Changing a minibinder against a Bacillota AAA family ATPase

The target is an AAA family ATPase from Bacillota.

Target sequence: MELHLLCGIPGCGKSTLAQSLTGYIISTDQFRKFLWGDENVCKHDKLIFRIVETLTEYMLSIKQNVIIDATNITPKSRKRFIDIAKMHNAKVTVHWINCPVDKAIEQNSKRDRHVPLVVIRSMSKSLQPPSVEEGIDVIRVYNSDLGMESVIE

Starting minibinder sequence: DEKEEEREILEKILEILVAIVLEMGPKGRIKNPERFKKIHKKFNEFEPYLDKIDKLLDEEDDDDDDDYYS

Predicted structure:
């Protein structure tokens, strides 16, 4: 079974890419919509992330593929899921959408989930590209049109 | 004690939310709206405890450098 981590700033197309992958999609914004009635309501976020981690562990324990639809822009945020996958002997693929910040801002303005511009810019500056030294088995790099540009193994 | 009670509440919340994922299936579509409504009602019973759960999770996680967005 596989764990797919999406990686990219808000507005880069992570949720669209997730629909093309095989597995159970676990989306932080979708949980906000389910729990609070609005995906733009950001409250109790540590509980949201704990829910995502617990569900990831459960689904891998029953041999299901899992797709994490969250920004995952730092090694620390990715490590949580990589550690869970290693405990269950799951293959880890990170799907990094290398999207220019201005294009992500434009795309974000056109969707129902609106992230403040200052947050998108901050995340763009904070993003640390994924590396196989993190324990990732495969890194797939996509351009802003979701065309695959490279594969690192 | 109070922290043990809070952990039991957290475990119950997590069990409820696993049931949501199983109800939704791989692409996140609700199969049974009546079952979803029942599960959501159970979750709402924990609303008064969520601030305490936040404090519990803050104490267990010293790292605040997280990205909580999709």
């Amino acid at each position: 079974m596989e764990l797919h981590l999406l990686c990219g700033i808000p507005g880069c197309g992570k949720s669209t890419l997730a629909q093309s992958l095989t597995g159970y999609i676990i989306s932080t914004d979708q949980f906000r919509k389910f729990l609070w009635g609005d995906e733009n309501v950001c409250k109790h976020d540590k509980l949201i992330f704990r829910i995502v981690e617990t569900l990831t562990e459960y689904m891998l324990s029953i041999k299901q593929n899992v797709i994490i639809d969250a920004t995952n822009i730092t090694p620390k945020s990715r490590k949580r899921f990589i550690d869970i996958a290693k405990m269950h002997n799951a293959k880890v693929t990170v799907h990094w959408i290398n999207c220019p910040v201005d294009k992500a801002i434009e795309q974000n303005s056109k969707r129902d989930r609106h992230v403040p511009l200052v947050v998108i810019r901050s995340m763009s500056k904070s993003l640390q590209p994924p590396s196989v030294e993190e324990g990732i088995d495969v890194i797939r790099v996509y351009n802003s049109d979701l065309g695959m540009e490279s594969v690192i193994e | 004690d109070e922290k043990e009670e809070e952990r039991e509440i957290l475990e119950k919340i997590l069990e409820i939310l696993v049931a949501i994922v199983l109800e939704m299936g791989p692409k996140g579509r609700i199969k049974n709206p009546e079952r979803f409504k029942k599960i959501h009602k159970k979750f709402n019973e924990f609303e008064p405890y969520l601030d305490k759960i936040d404090k519990l999770l803050d104490e267990e996680d010293d790292d605040d450098d997280d990205d909580y967005y999709s």

All structures and binding changes here are computed predictions, unconfirmed by measurement.

The first mutant makes two changes in the binder, I53->L and S70->I. I53, in helix 2, only grazes the target's L47, while S70, at the tip of the tail, hydrogen-bonds to the target's T28. Predicted affinity is about maintained, so the starting sequence remains the working design. L53 finds no steady partner, and I70, lacking a hydroxyl, gives up the bond and brushes target V119 and M123. New packing elsewhere, on target R50 and M59, may offset that loss.

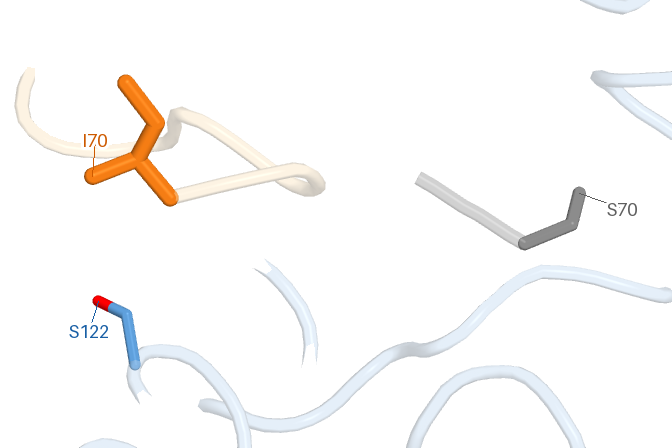
S70->I near target S122, with the old binder laid onto the new pose; the old side chain is gray, the new one orange and the target blue. Dashes in these pictures mark polar contacts in a single prediction; the text follows the consensus of the predictions, so the two can differ.

Next come K27->R and D66->Y. K27, in the loop between the binder's helices, hydrogen-bonds to the target backbone at Q19 and L21; D66, in the tail, skims target K76 and R80. We'd expect this mutant to bind more strongly, and it becomes the working design. R27 keeps those bonds, adds one to the backbone of target G23 and rests on I25. Y66 lies against target K46, F49 and R80, and hydrogen-bonds to R80. Arginine's several donors suit exposed backbone carbonyls, and tyrosine offers a broad packing face, so either change could be responsible.

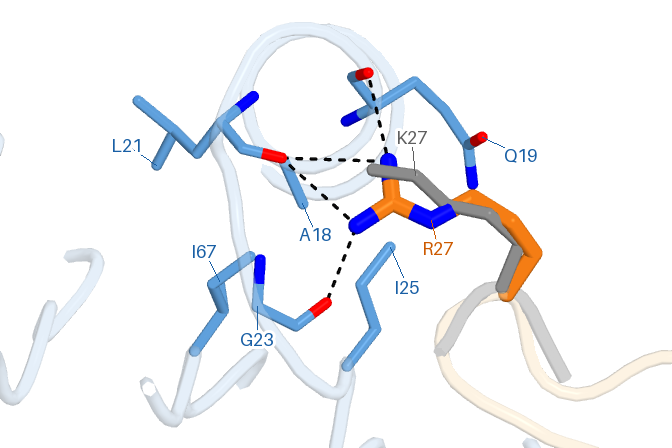
K27->R with target A18, Q19, L21, G23, I25 and I67.

The third mutant pairs D51->R with S70->Q. D51 hardly reaches target H44, whereas S70 now hydrogen-bonds with target T28, D29 and D69. The predicted effect on binding is unfavorable, and the pair is dropped. R51 has no lasting contact, and Q70 only brushes target T74. Glutamine may be too long for serine's niche, though isoleucine was tolerated in the earlier design, and D51->R could also contribute.

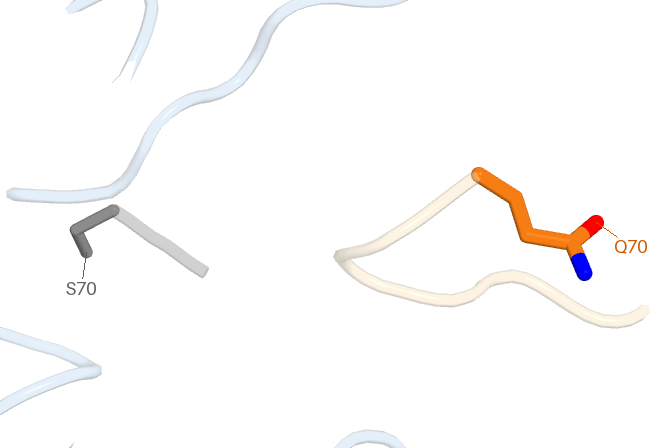
S70->Q, with the old binder laid onto the new pose and no target residue close enough to draw.

G25->D and H40->L follow. G25 lightly touches target Y24; H40 leans on target F34 and hydrogen-bonds to the backbone of F34 and L35. With these changes, the target is predicted to be held more tightly, so both join the working design. Yet D25 and L40 only graze those same neighbors. Nearby, binder I20 gains target F31, while binder V21 shifts from F31 to target Y58 and M59. Helix 1 may sit better, but the changed residues' own contacts do not explain the gain.

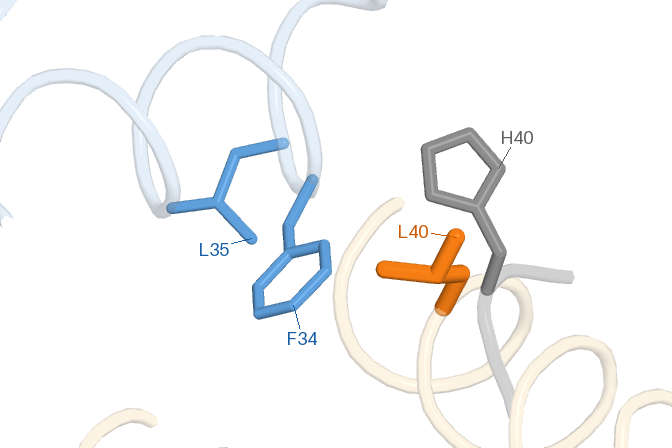
H40->L beside target F34 and L35.

The fifth mutant carries D51->L and Y68->R. D51 still skims target H44, and Y68 rests on target D45. Computed affinity falls sharply relative to the working design, which stays as it is. L51 has no steady contact. R68 forms a salt bridge with target D45, touches C42 and makes a backbone hydrogen bond to R32, but binder L14 loses target R50 and I51. An attractive new charge pair may not make up for disturbed packing elsewhere.

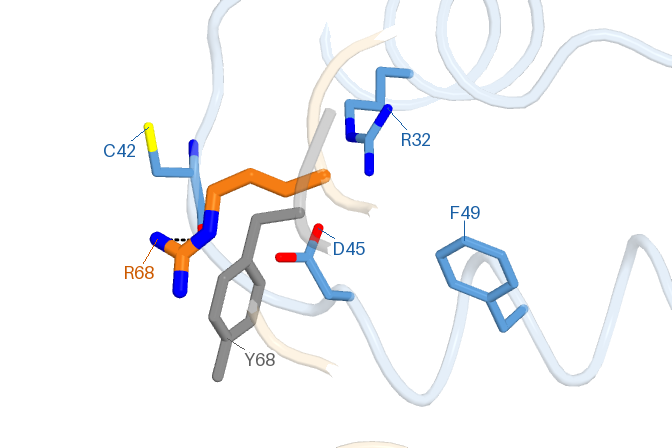
Y68->R with target R32, C42, D45 and F49.

D67->Q and Y69->F both alter the tail. D67 has only glancing contacts, including target N72 and S77. Y69 nestles among target C42, R113, V115, V119 and M123, its backbone bonded to T71. We'd expect binding on par with the working design's, and neither change is kept. Q67 remains loosely engaged, while F69 preserves the backbone bond and most of the packing, trading target C42 for P10. The ring probably matters more than the hydroxyl.

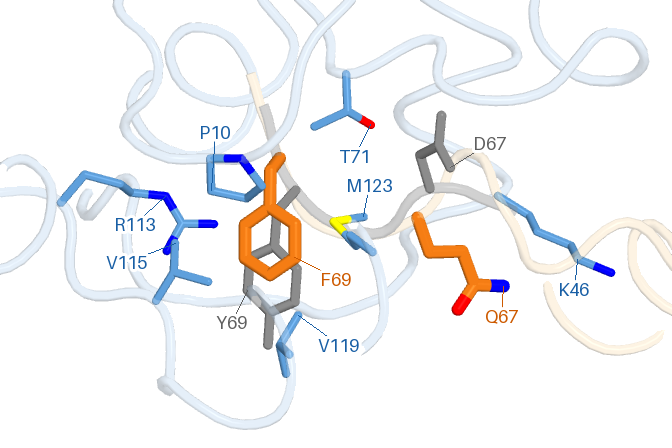
Y69->F and D67->Q with target P10, K46, T71, R113, V115, V119 and M123.

The next pair is L40->F and Y69->D. L40 grazes target F34 and L35, and Y69 covers the target patch around V115, V119 and M123. The prediction is strongly unfavorable, so the mutant is set aside. F40 settles against target L35, but D69 holds on to nothing. A short, charged side chain is a poor match for that largely nonpolar patch, which likely explains part of the loss, although F40 may share the blame.

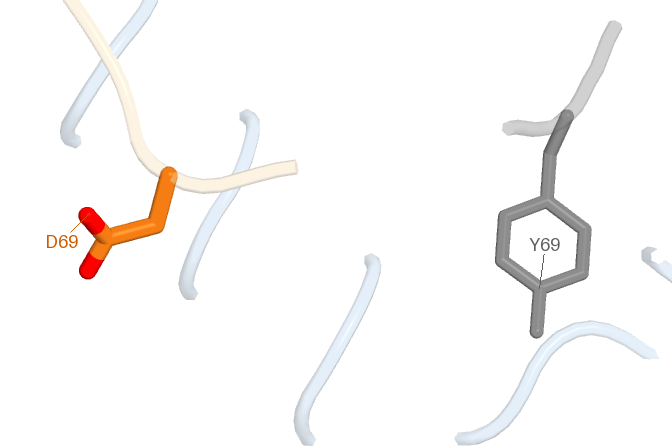
Y69->D, with the old binder laid onto the new pose and no target residue near enough to show.

The eighth mutant combines M24->I and F43->I. M24 lies across target F31 and F34, and F43 across target L35 and W36. Were these adopted, the predicted hold on the target would be far weaker, so they are not. I24 gains a backbone hydrogen bond to target Y24 but loses F31, and I43 loses target W36. Isoleucine, which branches close to the backbone, seems to lack the reach of either original residue.

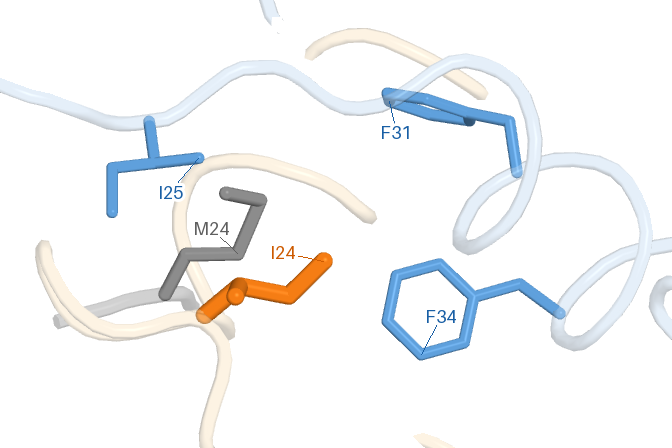
M24->I with target I25, F31 and F34.

Now take L40->Y and L57->E. L40 sits at the edge of target F34 and L35, while L57 presses on target K46 and L47. Predicted affinity decreases steeply, and the working design stands. The mutant cannot be placed reliably on the target, so its contacts are unknown. Putting a charge against target L47 could be costly, but so could the larger residue at binder position 40.

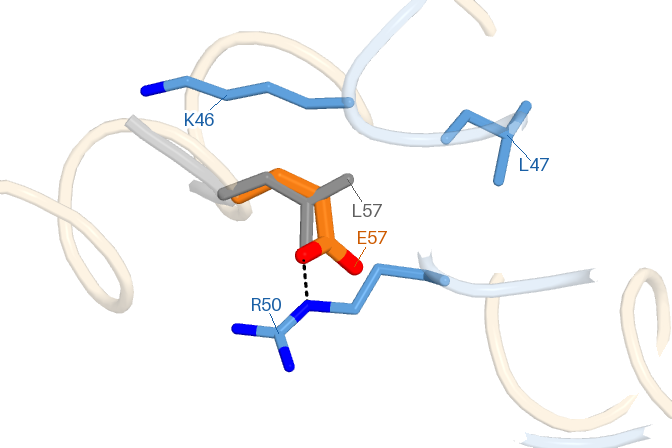
L57->E with target K46, L47 and R50.

The tenth mutant has L40->A and D61->L. L40 again has only its light touch on target F34 and L35; D61 forms a salt bridge with target R80. We'd expect much weaker binding than the working design's, and both changes are discarded. A40 makes no steady contact. L61 meets target K46 through packing and a backbone hydrogen bond, but cannot pair with R80's charge. Binder I20 and M24 also lose target F31, so lost charge pairing and looser packing may both contribute.

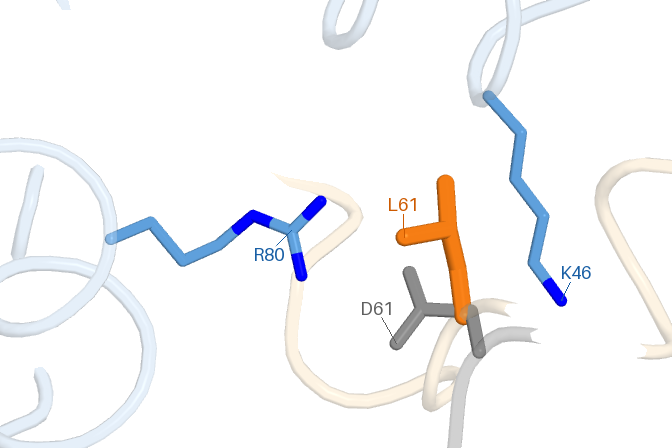
D61->L with target K46 and R80.

I13->A and I20->L lie in helix 1, where I13 brushes target L47 and I20 fits against target F31 and F34. The computed verdict is strongly unfavorable, and neither is carried forward. Both new residues lack steady contacts, and binder V21 moves from target Y58 and M59 back to F31. Leucine and isoleucine are the same size, so shape may matter at position 20, though the effect of A13 cannot be separated out.

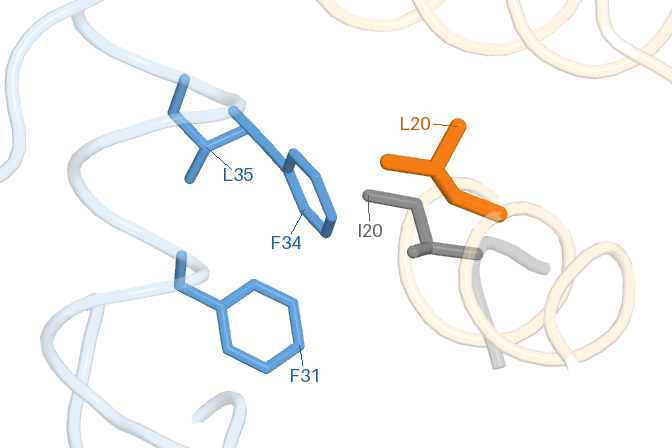
I20->L with target F31, F34 and L35.

Another mutant brings L10->F and F43->Q. L10 skims target L47 and R50, and F43 covers target L35 and W36. If these were adopted, the target would be held far more weakly in the prediction, so the working design is retained. F10 finds no stable partner, and Q43 scarcely reaches its former neighbors. A polar amide probably substitutes poorly for a ring on this greasy surface. Both replacements of F43 weaken contact with target W36, although neither is tested alone.

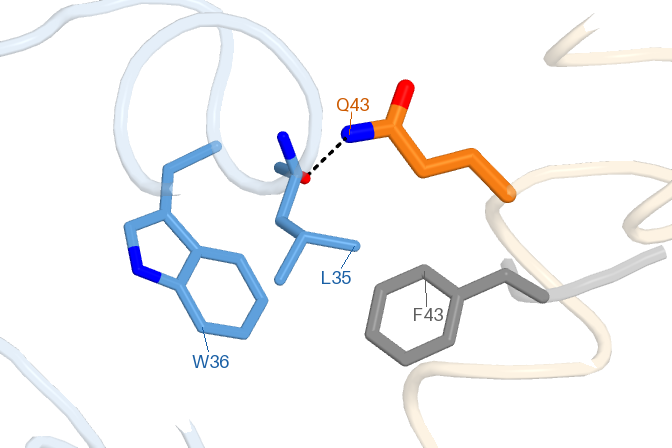
F43->Q with target L35 and W36, the old binder laid onto the new pose.

The thirteenth mutant joins Y66->Q to Y69->F. Y66 rests on target F49 and R80, and Y69 on the target patch around V119. Modelled affinity is roughly maintained, and the working design is unchanged. Q66 keeps target F49 but not R80, while F69 again retains most of tyrosine's contacts. Position 66 appears not to require a ring.

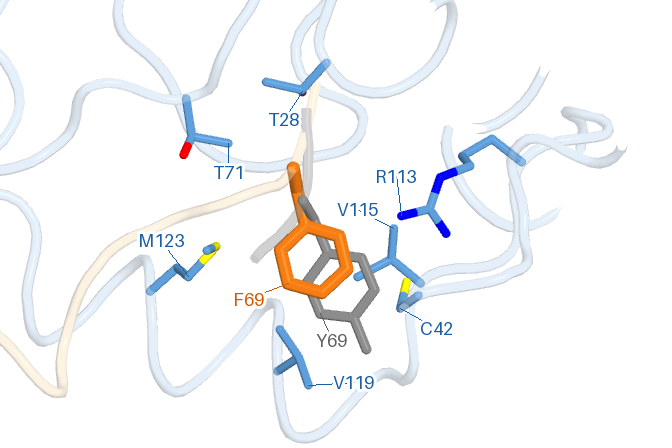
Y69->F with target T28, C42, T71, R113, V115, V119 and M123.

D63->E and Y66->H come next. D63 just reaches target K46, and Y66 starts again on target F49 and R80. We'd expect binding comparable to the working design's, so neither is taken up. E63 grazes target K76, and H66 moves to target M123. This acidic stretch of tail may be flexible enough to adopt several similarly useful arrangements.

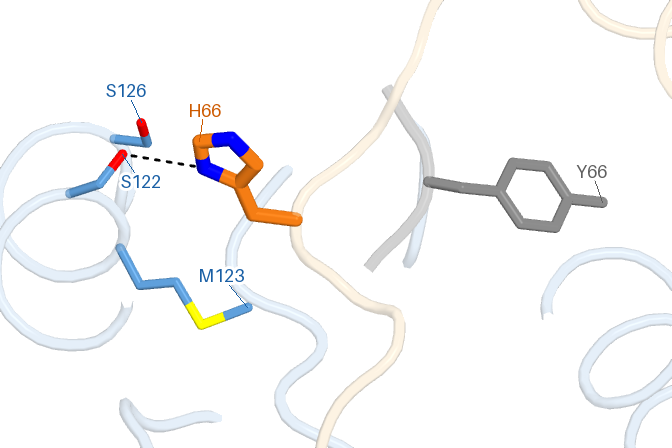
Y66->H with target S122, M123 and S126, the old binder laid onto the new pose.

Then consider P26->L and L57->A. P26 sits against target Y24 and shares a backbone hydrogen bond with target I25; L57 contacts target K46 and L47. The predicted effect is strongly unfavorable, and the pair is rejected. No trustworthy bound arrangement emerges, so contacts cannot explain the result. Proline may hold the loop in shape, and alanine may be too small to replace leucine's packing. Both mutants that replace L57 lose a reliable pose, each alongside another change.

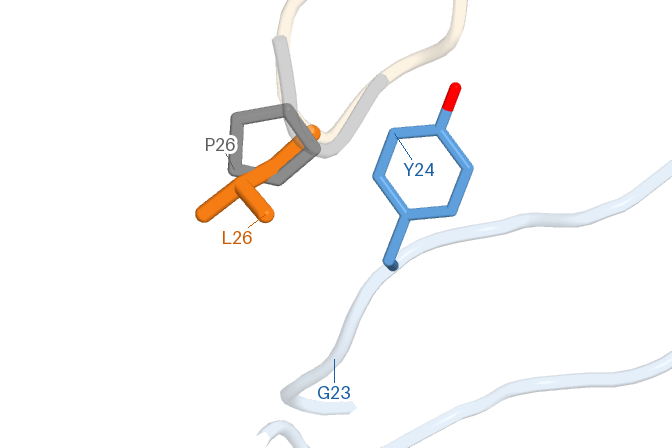
P26->L with target G23 and Y24.

L17->A and V18->L alter neighbors in helix 1. L17 contacts target L35 and I51, and V18 contacts target L55 and Y58. With this pair, the target is expected to be held more tightly, and both changes enter the working design. A17 keeps only target I51, while L18 keeps both of valine's partners. Elsewhere, binder I13 settles on target L47, and binder D65 and D67 engage target T74 and N72, respectively. Moving bulk from one position to the next may seat the helix better, but neither change can be credited alone.

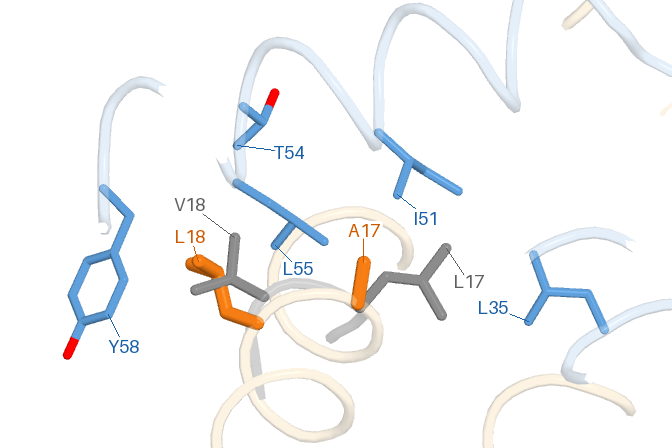
V18->L and L17->A with target L35, I51, T54, L55 and Y58.

This working design is the best overall, predicted to bind far better than the start. It carries L17->A, V18->L, G25->D, K27->R, H40->L and D66->Y.

Final sequence: DEKEEEREILEKILEIALAIVLEMDPRGRIKNPERFKKILKKFNEFEPYLDKIDKLLDEEDDDDDYDYYS

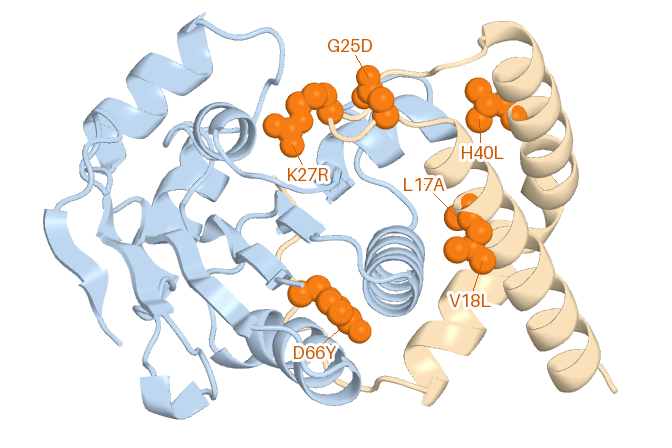
The whole final complex, with the target pale blue, the binder pale orange and the side chains that differ from the start as orange spheres.

For this target, the predictions favor a closely fitted nonpolar face. Binder L14, A17, L18, V21 and L22 cover the target helix running through I51, L55 and Y58, with a small residue at 17 favored together with leucine at 18. Binder I20 and M24 reach target F31 and F34, an aromatic F43 spans target L35 and W36, and L57 lies on target K46 and L47. In the binder's connecting loop, they favor P26 and R27 for bonding to the target backbone, and D25 together with L40 in helix 2.

From the end of helix 2 onward, the predictions favor acidic binder residues, including D58, E60, D61 and D63, facing target K46, R50, R80 and K76. They also favor an aromatic ring at binder position 69 and keeping Y68 and S70, while position 66 is more forgiving. They argue against putting polar or charged side chains at 43, 57 or 69, reshaping I20 or M24, and removing the charge at 61. Because every change came with a partner, these preferences for individual positions remain inferences.